The target is the flagellar secretion chaperone FliS from Gammaproteobacteria.

Target sequence: MNVAKGAQQYAQMNKQTGVESANPHQLIGMLYQGALDNLQQAIGCIDRNDFEGRGRHLGRVITILGGLQGFLDHEKGGEIAKNLDSLYDYMSVRLFDASKEHDKAPVEEVIGLLKEIKAGWDGIADQARQIYTPESNAMSE

Starting nanobody: QLQLVESGGGLVQAGGSMRLSCAASRNVIFYRVGWHRQAPGKQRELVAKIVGGRIKYADSVKGRFTISRDNTKNTVYLQMNSLKVEDTAVYYCAADDLVEDETYWGQGTQVTVSS

The two are predicted to dock like this:
Amino acid sequence: MNVAKGAQQYAQMNKQTGVESANPHQLIGMLYQGALDNLQQAIGCIDRNDFEGRGRHLGRVITILGGLQGFLDHEKGGEIAKNLDSLYDYMSVRLFDASKEHDKAPVEEVIGLLKEIKAGWDGIADQARQIYTPESNAMSE
Amino acid sequence: QLQLVESGGGLVQAGGSMRLSCAASRNVIFYRVGWHRQAPGKQRELVAKIVGGRIKYADSVKGRFTISRDNTKNTVYLQMNSLKVEDTAVYYCAADDLVEDETYWGQGTQVTVSS
Repeated sequence: MNVAKGAQQYAQMNKQTGVESANPHQLIGMLYQGALDNLQQAIGCIDRNDFEGRGRHLGRVITILGGLQGFLDHEKGGEIAKNLDSLYDYMSVRLFDASKEHDKAPVEEVIGLLKEIKAGWDGIADQARQIYTPESNAMSE
Repeated sequence: QLQLVESGGGLVQAGGSMRLSCAASRNVIFYRVGWHRQAPGKQRELVAKIVGGRIKYADSVKGRFTISRDNTKNTVYLQMNSLKVEDTAVYYCAADDLVEDETYWGQGTQVTVSS
């Protein structure tokens, strides 16, 4: 059993105890991964000329980006939250352009950006929780 | 399975006010929650939605309706002021699980605005 599986099991145990919501770090990380998964599916759809599938997956990512924007805590996150908000807007525009122009280059750009954000998110977990706020049921650190 | 239960609907005179409530079976902080409505013979339409600190309203209700939430009660509200006959509809609470890509719906509550 590797460390990644152990960490996964630990997260599932915390989900079961007392407070049923995952901690904010876990939930945001799952949104990043969901967005990345859908972007990869969209790349495949573009390669196959599957216009309906491309639209579905890119639309899903734009929805996730909107959620990430909504969850930002600008009071606690300050400049970092402002920069992320602008970056999410940029990514949404790029994906909208991809859906209109059948171009995977914008999708690949957004994949790169989200991978960088997710890597930073995973690497500074305690500090990153300060950027996103659930209103009342945030997990203690 | 997330469950949503609407309440607060009923009959109200035009110009009046009403508050709808949506009780969730668990915490919905990381959901996109909203209100939709469906008038007879029409398609269901978005009224208002909230995701974290971001709120959006349909143009037809801006300035008259306010969406809010109380996370300690797992409840979402729709305050409806200056009601018009055109606001008559069944109002539905919806919650979008952005991680699982699923939408949960309540059963709806009837709002009838009489002239």

All structures and binding outcomes here are computed predictions rather than measurements.

With the starting nanobody as the reference, what do G52W, G53R and R54S in CDR2 do?

Prediction: They are expected to hurt, so the reference stays. In it, binder Gly52 grazes target Gly70 and Phe71, Gly53 shares a backbone hydrogen bond with target Gly70, and Arg54 rests against target Gln69 and Gly70. Bulky replacements for the glycines may crowd this close approach, but the mutant has no reliable pose to confirm it.

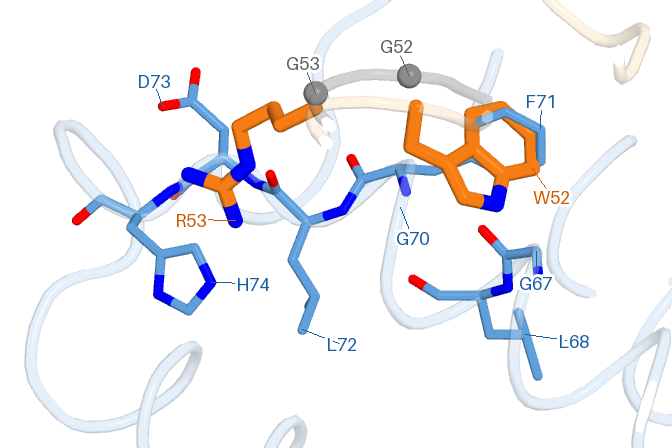
G52W and G53R overlaid on the reference pose near target Gly70 and Phe71, with old side chains gray, new ones orange and target residues blue. Dashes in these pictures mark polar contacts in a single prediction; the description keeps to bonds found in a majority of the models.

What happens with I29E in CDR1?

Prediction: The substitution is predicted to strengthen binding greatly, and this mutant becomes the reference. Binder Ile29 lies against target Pro134, Ser136 and Asn137, whereas Glu29 only brushes target Phe71 in a shifted pose. A charged side chain may favor a different seating, though so light a contact does not explain the gain.

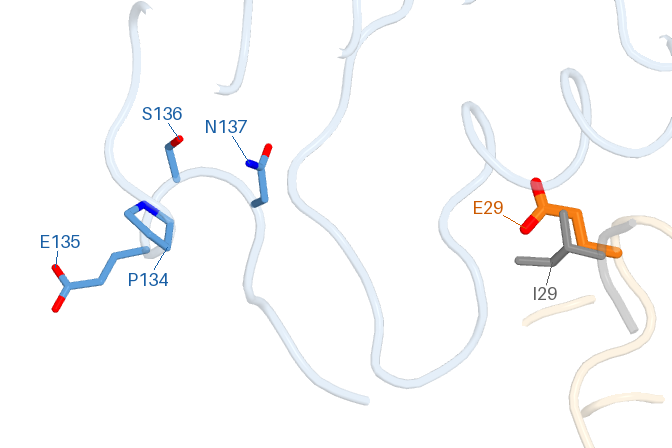
I29E beside target Pro134, Ser136 and Asn137.

How does the Glu29 reference respond to F30Y and R32L in CDR1, plus E100P in CDR3?

Prediction: Binding is predicted to weaken sharply. The pose moves, and binder Tyr30 keeps phenylalanine's contacts with target Leu27 and Phe71 but trades Pro24 for Pro134. Leu32, like the arginine, skims target Thr63, while Pro100 gains a faint contact with target Arg60. No single substitution can be blamed.

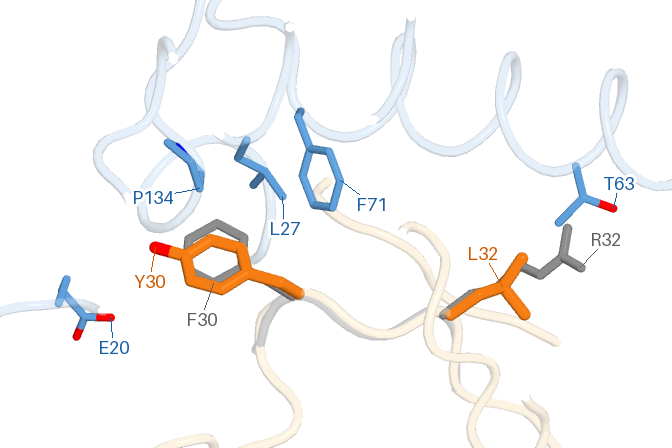
F30Y and R32L near target Leu27, Thr63, Phe71 and Pro134, with the reference overlaid on the new pose.

What about F30N alone?

Prediction: It is expected to hurt. Binder Phe30 nestles against target Pro24, Leu27 and Phe71, while the smaller, polar Asn30 keeps only Leu27. Binder Leu98 also loses its packing against target Phe71. In this background, the lost hydrophobic contact seems to outweigh a new salt bridge between binder Arg54 and target Asp85.

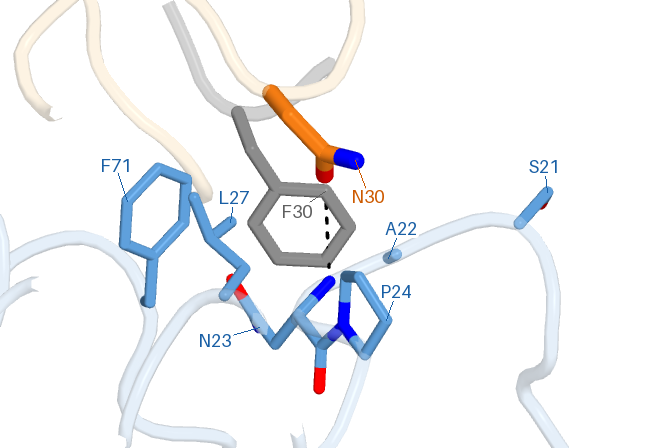
F30N with target Pro24, Leu27 and Phe71.

What comes of combining G52A in CDR2 with L98V and D101Y in CDR3?

Prediction: The trio is predicted to weaken binding greatly. In the reference, target Arg60 forms a hydrogen bond with the backbone of binder Leu98 and a salt bridge with binder Asp101. Tyrosine lacks that negative charge, valine may fall short of leucine's contact with target Phe71, and alanine may crowd CDR2. These are inferences, since the mutant cannot be placed reliably.

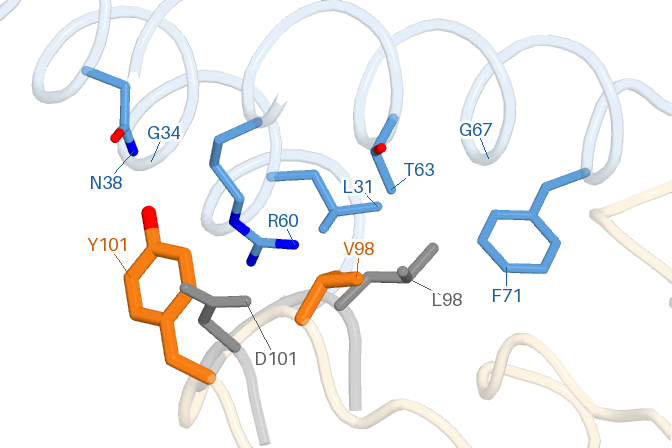
L98V and D101Y overlaid on the reference pose near target Arg60, Thr63 and Phe71.

How do F30L, G53A and L98I, one in each binder loop, fare?

Prediction: They are expected to hurt badly. No dependable pose emerges. The substitutions remove Phe30's ring, reshape Leu98 beside target Phe71, and add a methyl where Gly53 bonds to target Gly70, so shape may matter as well as hydrophobicity.

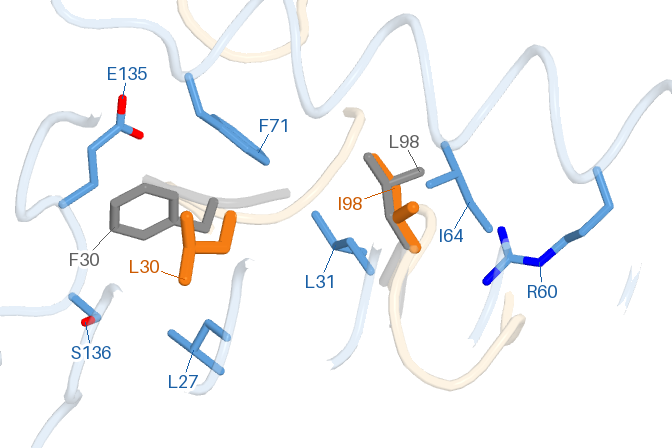
L98I and F30L among target Leu27, Leu31, Arg60 and Phe71.

Does F30V help or hurt?

Prediction: It is predicted to weaken binding markedly. Binder Val30 retains target Leu27 but loses Pro24 and Phe71. Although hydrophobic, this short, branched side chain apparently cannot span the patch that the ring covers.

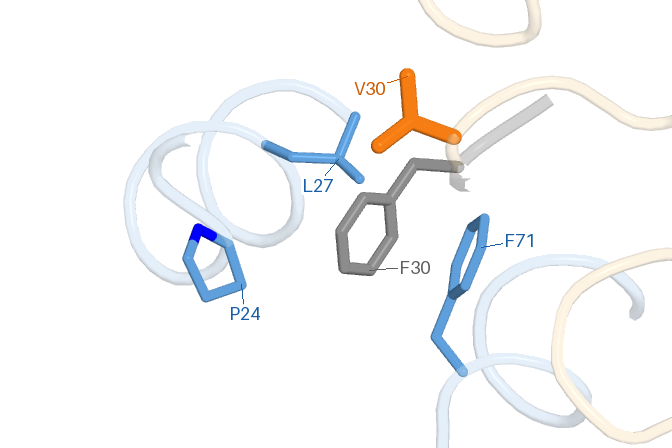
F30V facing target Pro24, Leu27 and Phe71.

What is the effect of G52S in CDR2?

Prediction: This substitution alone is expected to hurt a great deal. Binder Gly52 sits lightly against target Gly70 and Phe71, and with serine the pose becomes uncertain. There may be no room for a side chain, or the loop may need a backbone conformation that favors glycine.

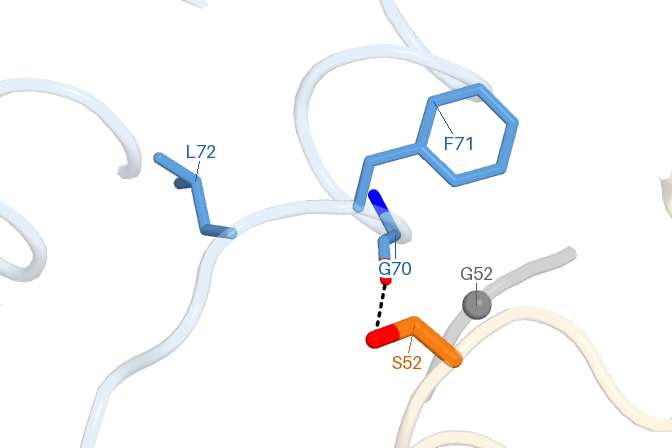
G52S next to target Gly70, Phe71 and Leu72.

Where do F30T, V99P and D101S lead?

Prediction: Binding is predicted to weaken severely. The mutant has no trustworthy pose, but the reference suggests possible costs. Threonine removes the binder's Phe30 ring, proline constrains CDR3 where Val99 meets target Met30 and Leu31, and serine cannot replace Asp101's salt bridge to target Arg60.

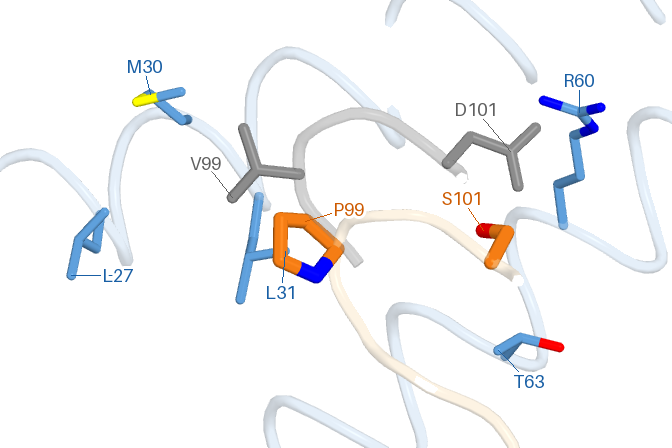
V99P and D101S near target Met30, Leu31 and Arg60.

What if E29I and Y31D in CDR1 accompany D96Y in CDR3?

Prediction: The combination is expected to hurt substantially. Binder Glu29 and Tyr31 only graze target Phe71, Asp96 has no steady target partner, and the mutant's placement is unresolved, so contacts explain little. Restoring Ile29 reverses an earlier gain, but the other substitutions may also contribute.

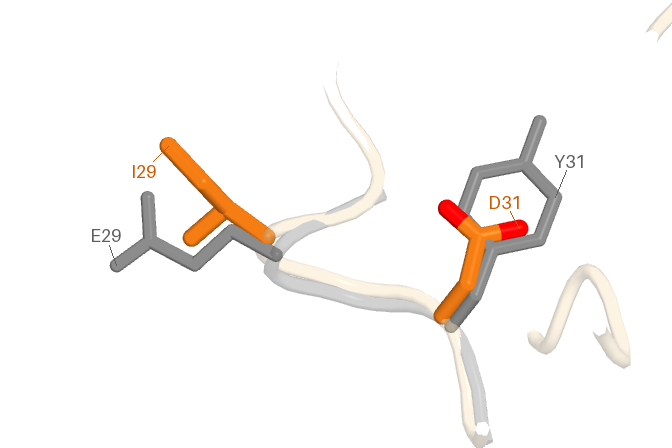
E29I and Y31D overlaid on the reference pose, with no target residue close enough to draw.

How does R32L behave by itself?

Prediction: Binding is predicted to stay about the same, and the reference keeps Arg32. Both side chains skim target Thr63. The pose shifts, and target Arg60 gains a salt bridge with binder Asp96 and a backbone hydrogen bond from binder Asp97, with no clear net benefit.

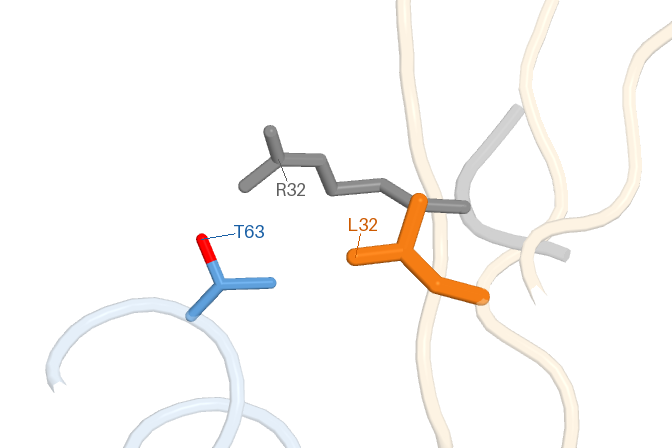
R32L beside target Thr63.

What follows from V51N and G52Y in CDR2 with V99Y in CDR3?

Prediction: Together they are predicted to weaken binding greatly. Binder Val51 lies against target Gly67 and Phe71, and Val99 against target Met30 and Leu31. A polar asparagine and two large rings may fit these surfaces poorly, though no reliable pose shows how.

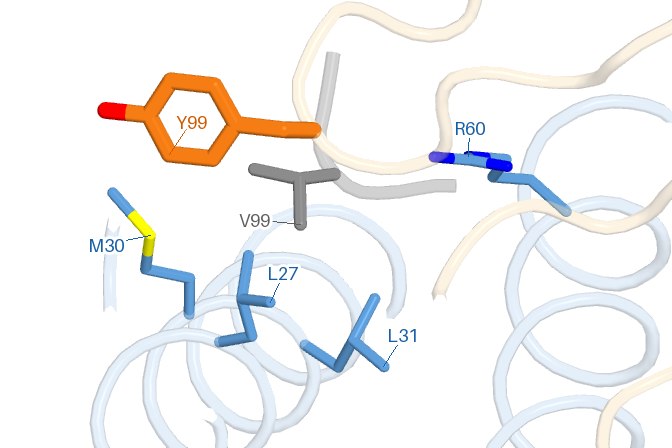
V99Y overlaid on the reference pose near target Leu27, Met30, Leu31 and Arg60.

And R32S in CDR1?

Prediction: Serine is expected to hurt. The pose moves, and binder position 32 loses its light contact with target Thr63. Since leucine is tolerated, side-chain size may matter more here than charge.

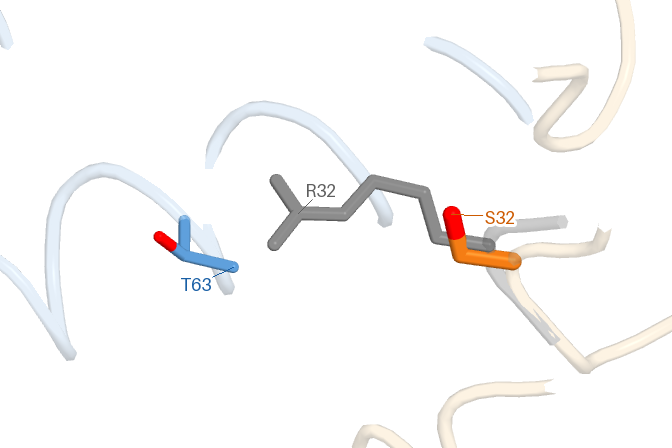
R32S with target Thr63.

How does CDR2 take G52H, G53Q and R54L?

Prediction: This mutant is predicted to weaken binding sharply. Its pose is uncertain. Replacing both binder glycines may disrupt the backbone bond to target Gly70, and leucine may not reproduce Arg54's fit against target Gln69 and Gly70.

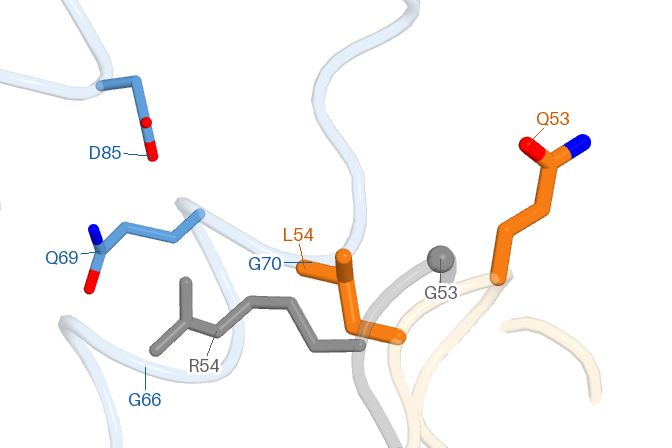
R54L and G53Q overlaid on the reference pose near target Gln69, Gly70 and Asp85.

What happens when F30N and R32L in CDR1 join D96H in CDR3?

Prediction: The combination is predicted to strengthen binding greatly and becomes the reference. Binder Asn30 keeps only target Leu27 from phenylalanine's patch, and Leu32 still skims target Thr63. His96 brushes target Arg60 and Thr63, where aspartate has no steady contact, and binder Leu98 adds packing against Thr63 while retaining Phe71.

Alone, F30N is expected to hurt and R32L to change little. Histidine may help seat CDR3, but D96H is never tested alone, so its own effect cannot be separated from cooperation among the three.

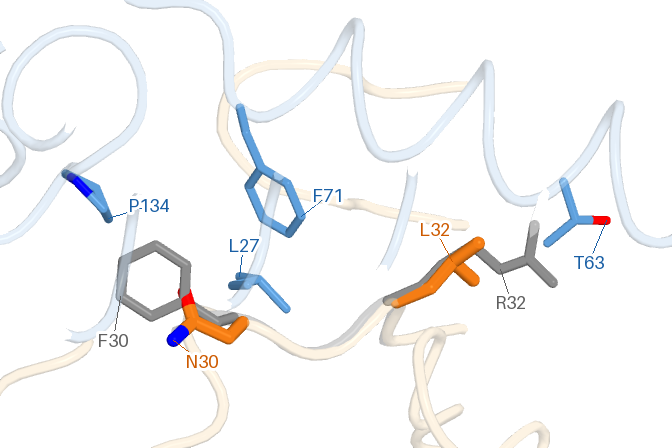
F30N and R32L near target Leu27, Thr63 and Phe71, with the reference overlaid on the new pose.

The best design overall carries I29E, F30N, R32L and D96H. Its interface is modeled with confidence, and it is predicted to bind far more strongly than the starting nanobody.

Final sequence: QLQLVESGGGLVQAGGSMRLSCAASRNVENYLVGWHRQAPGKQRELVAKIVGGRIKYADSVKGRFTISRDNTKNTVYLQMNSLKVEDTAVYYCAAHDLVEDETYWGQGTQVTVSS

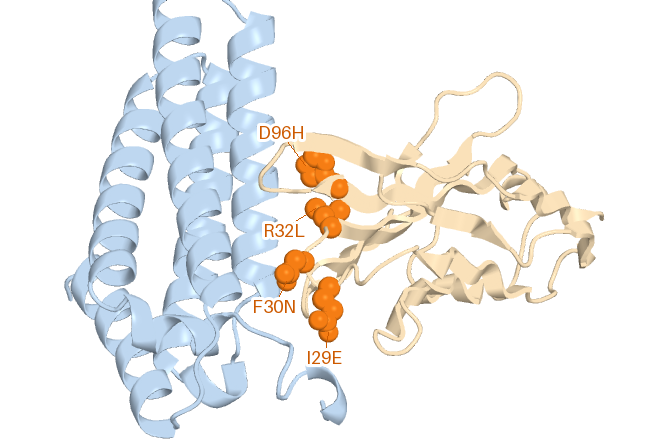
The whole final complex, with the target pale blue, the binder pale orange and the side chains of I29E, F30N, R32L and D96H as orange spheres.

Against this helical face of FliS, the predictions favor a binder anchored by CDR2 and CDR3. In CDR2, that means a compact hydrophobic Val51 against target Gly67 and Phe71, glycine at 52, Gly53 bonded to the backbone of target Gly70, and the long Arg54 along target Gln69 and Gly70. In CDR3, aliphatic Leu98 covers target Thr63 and Phe71, and Val99 meets target Met30. Both offer backbone hydrogen bonds to target Arg60, which also pairs with the binder's acidic Asp101. Of these binder positions, only 52 is tested alone.

Around that core, the predictions favor Glu29, with Asn30, Leu32 and His96 taken as a set. They disfavor adding side chains to the CDR2 glycines, shrinking position 32 to serine, replacing Phe30 with valine or asparagine in isolation, and combinations that disturb Leu98, Val99 or Asp101.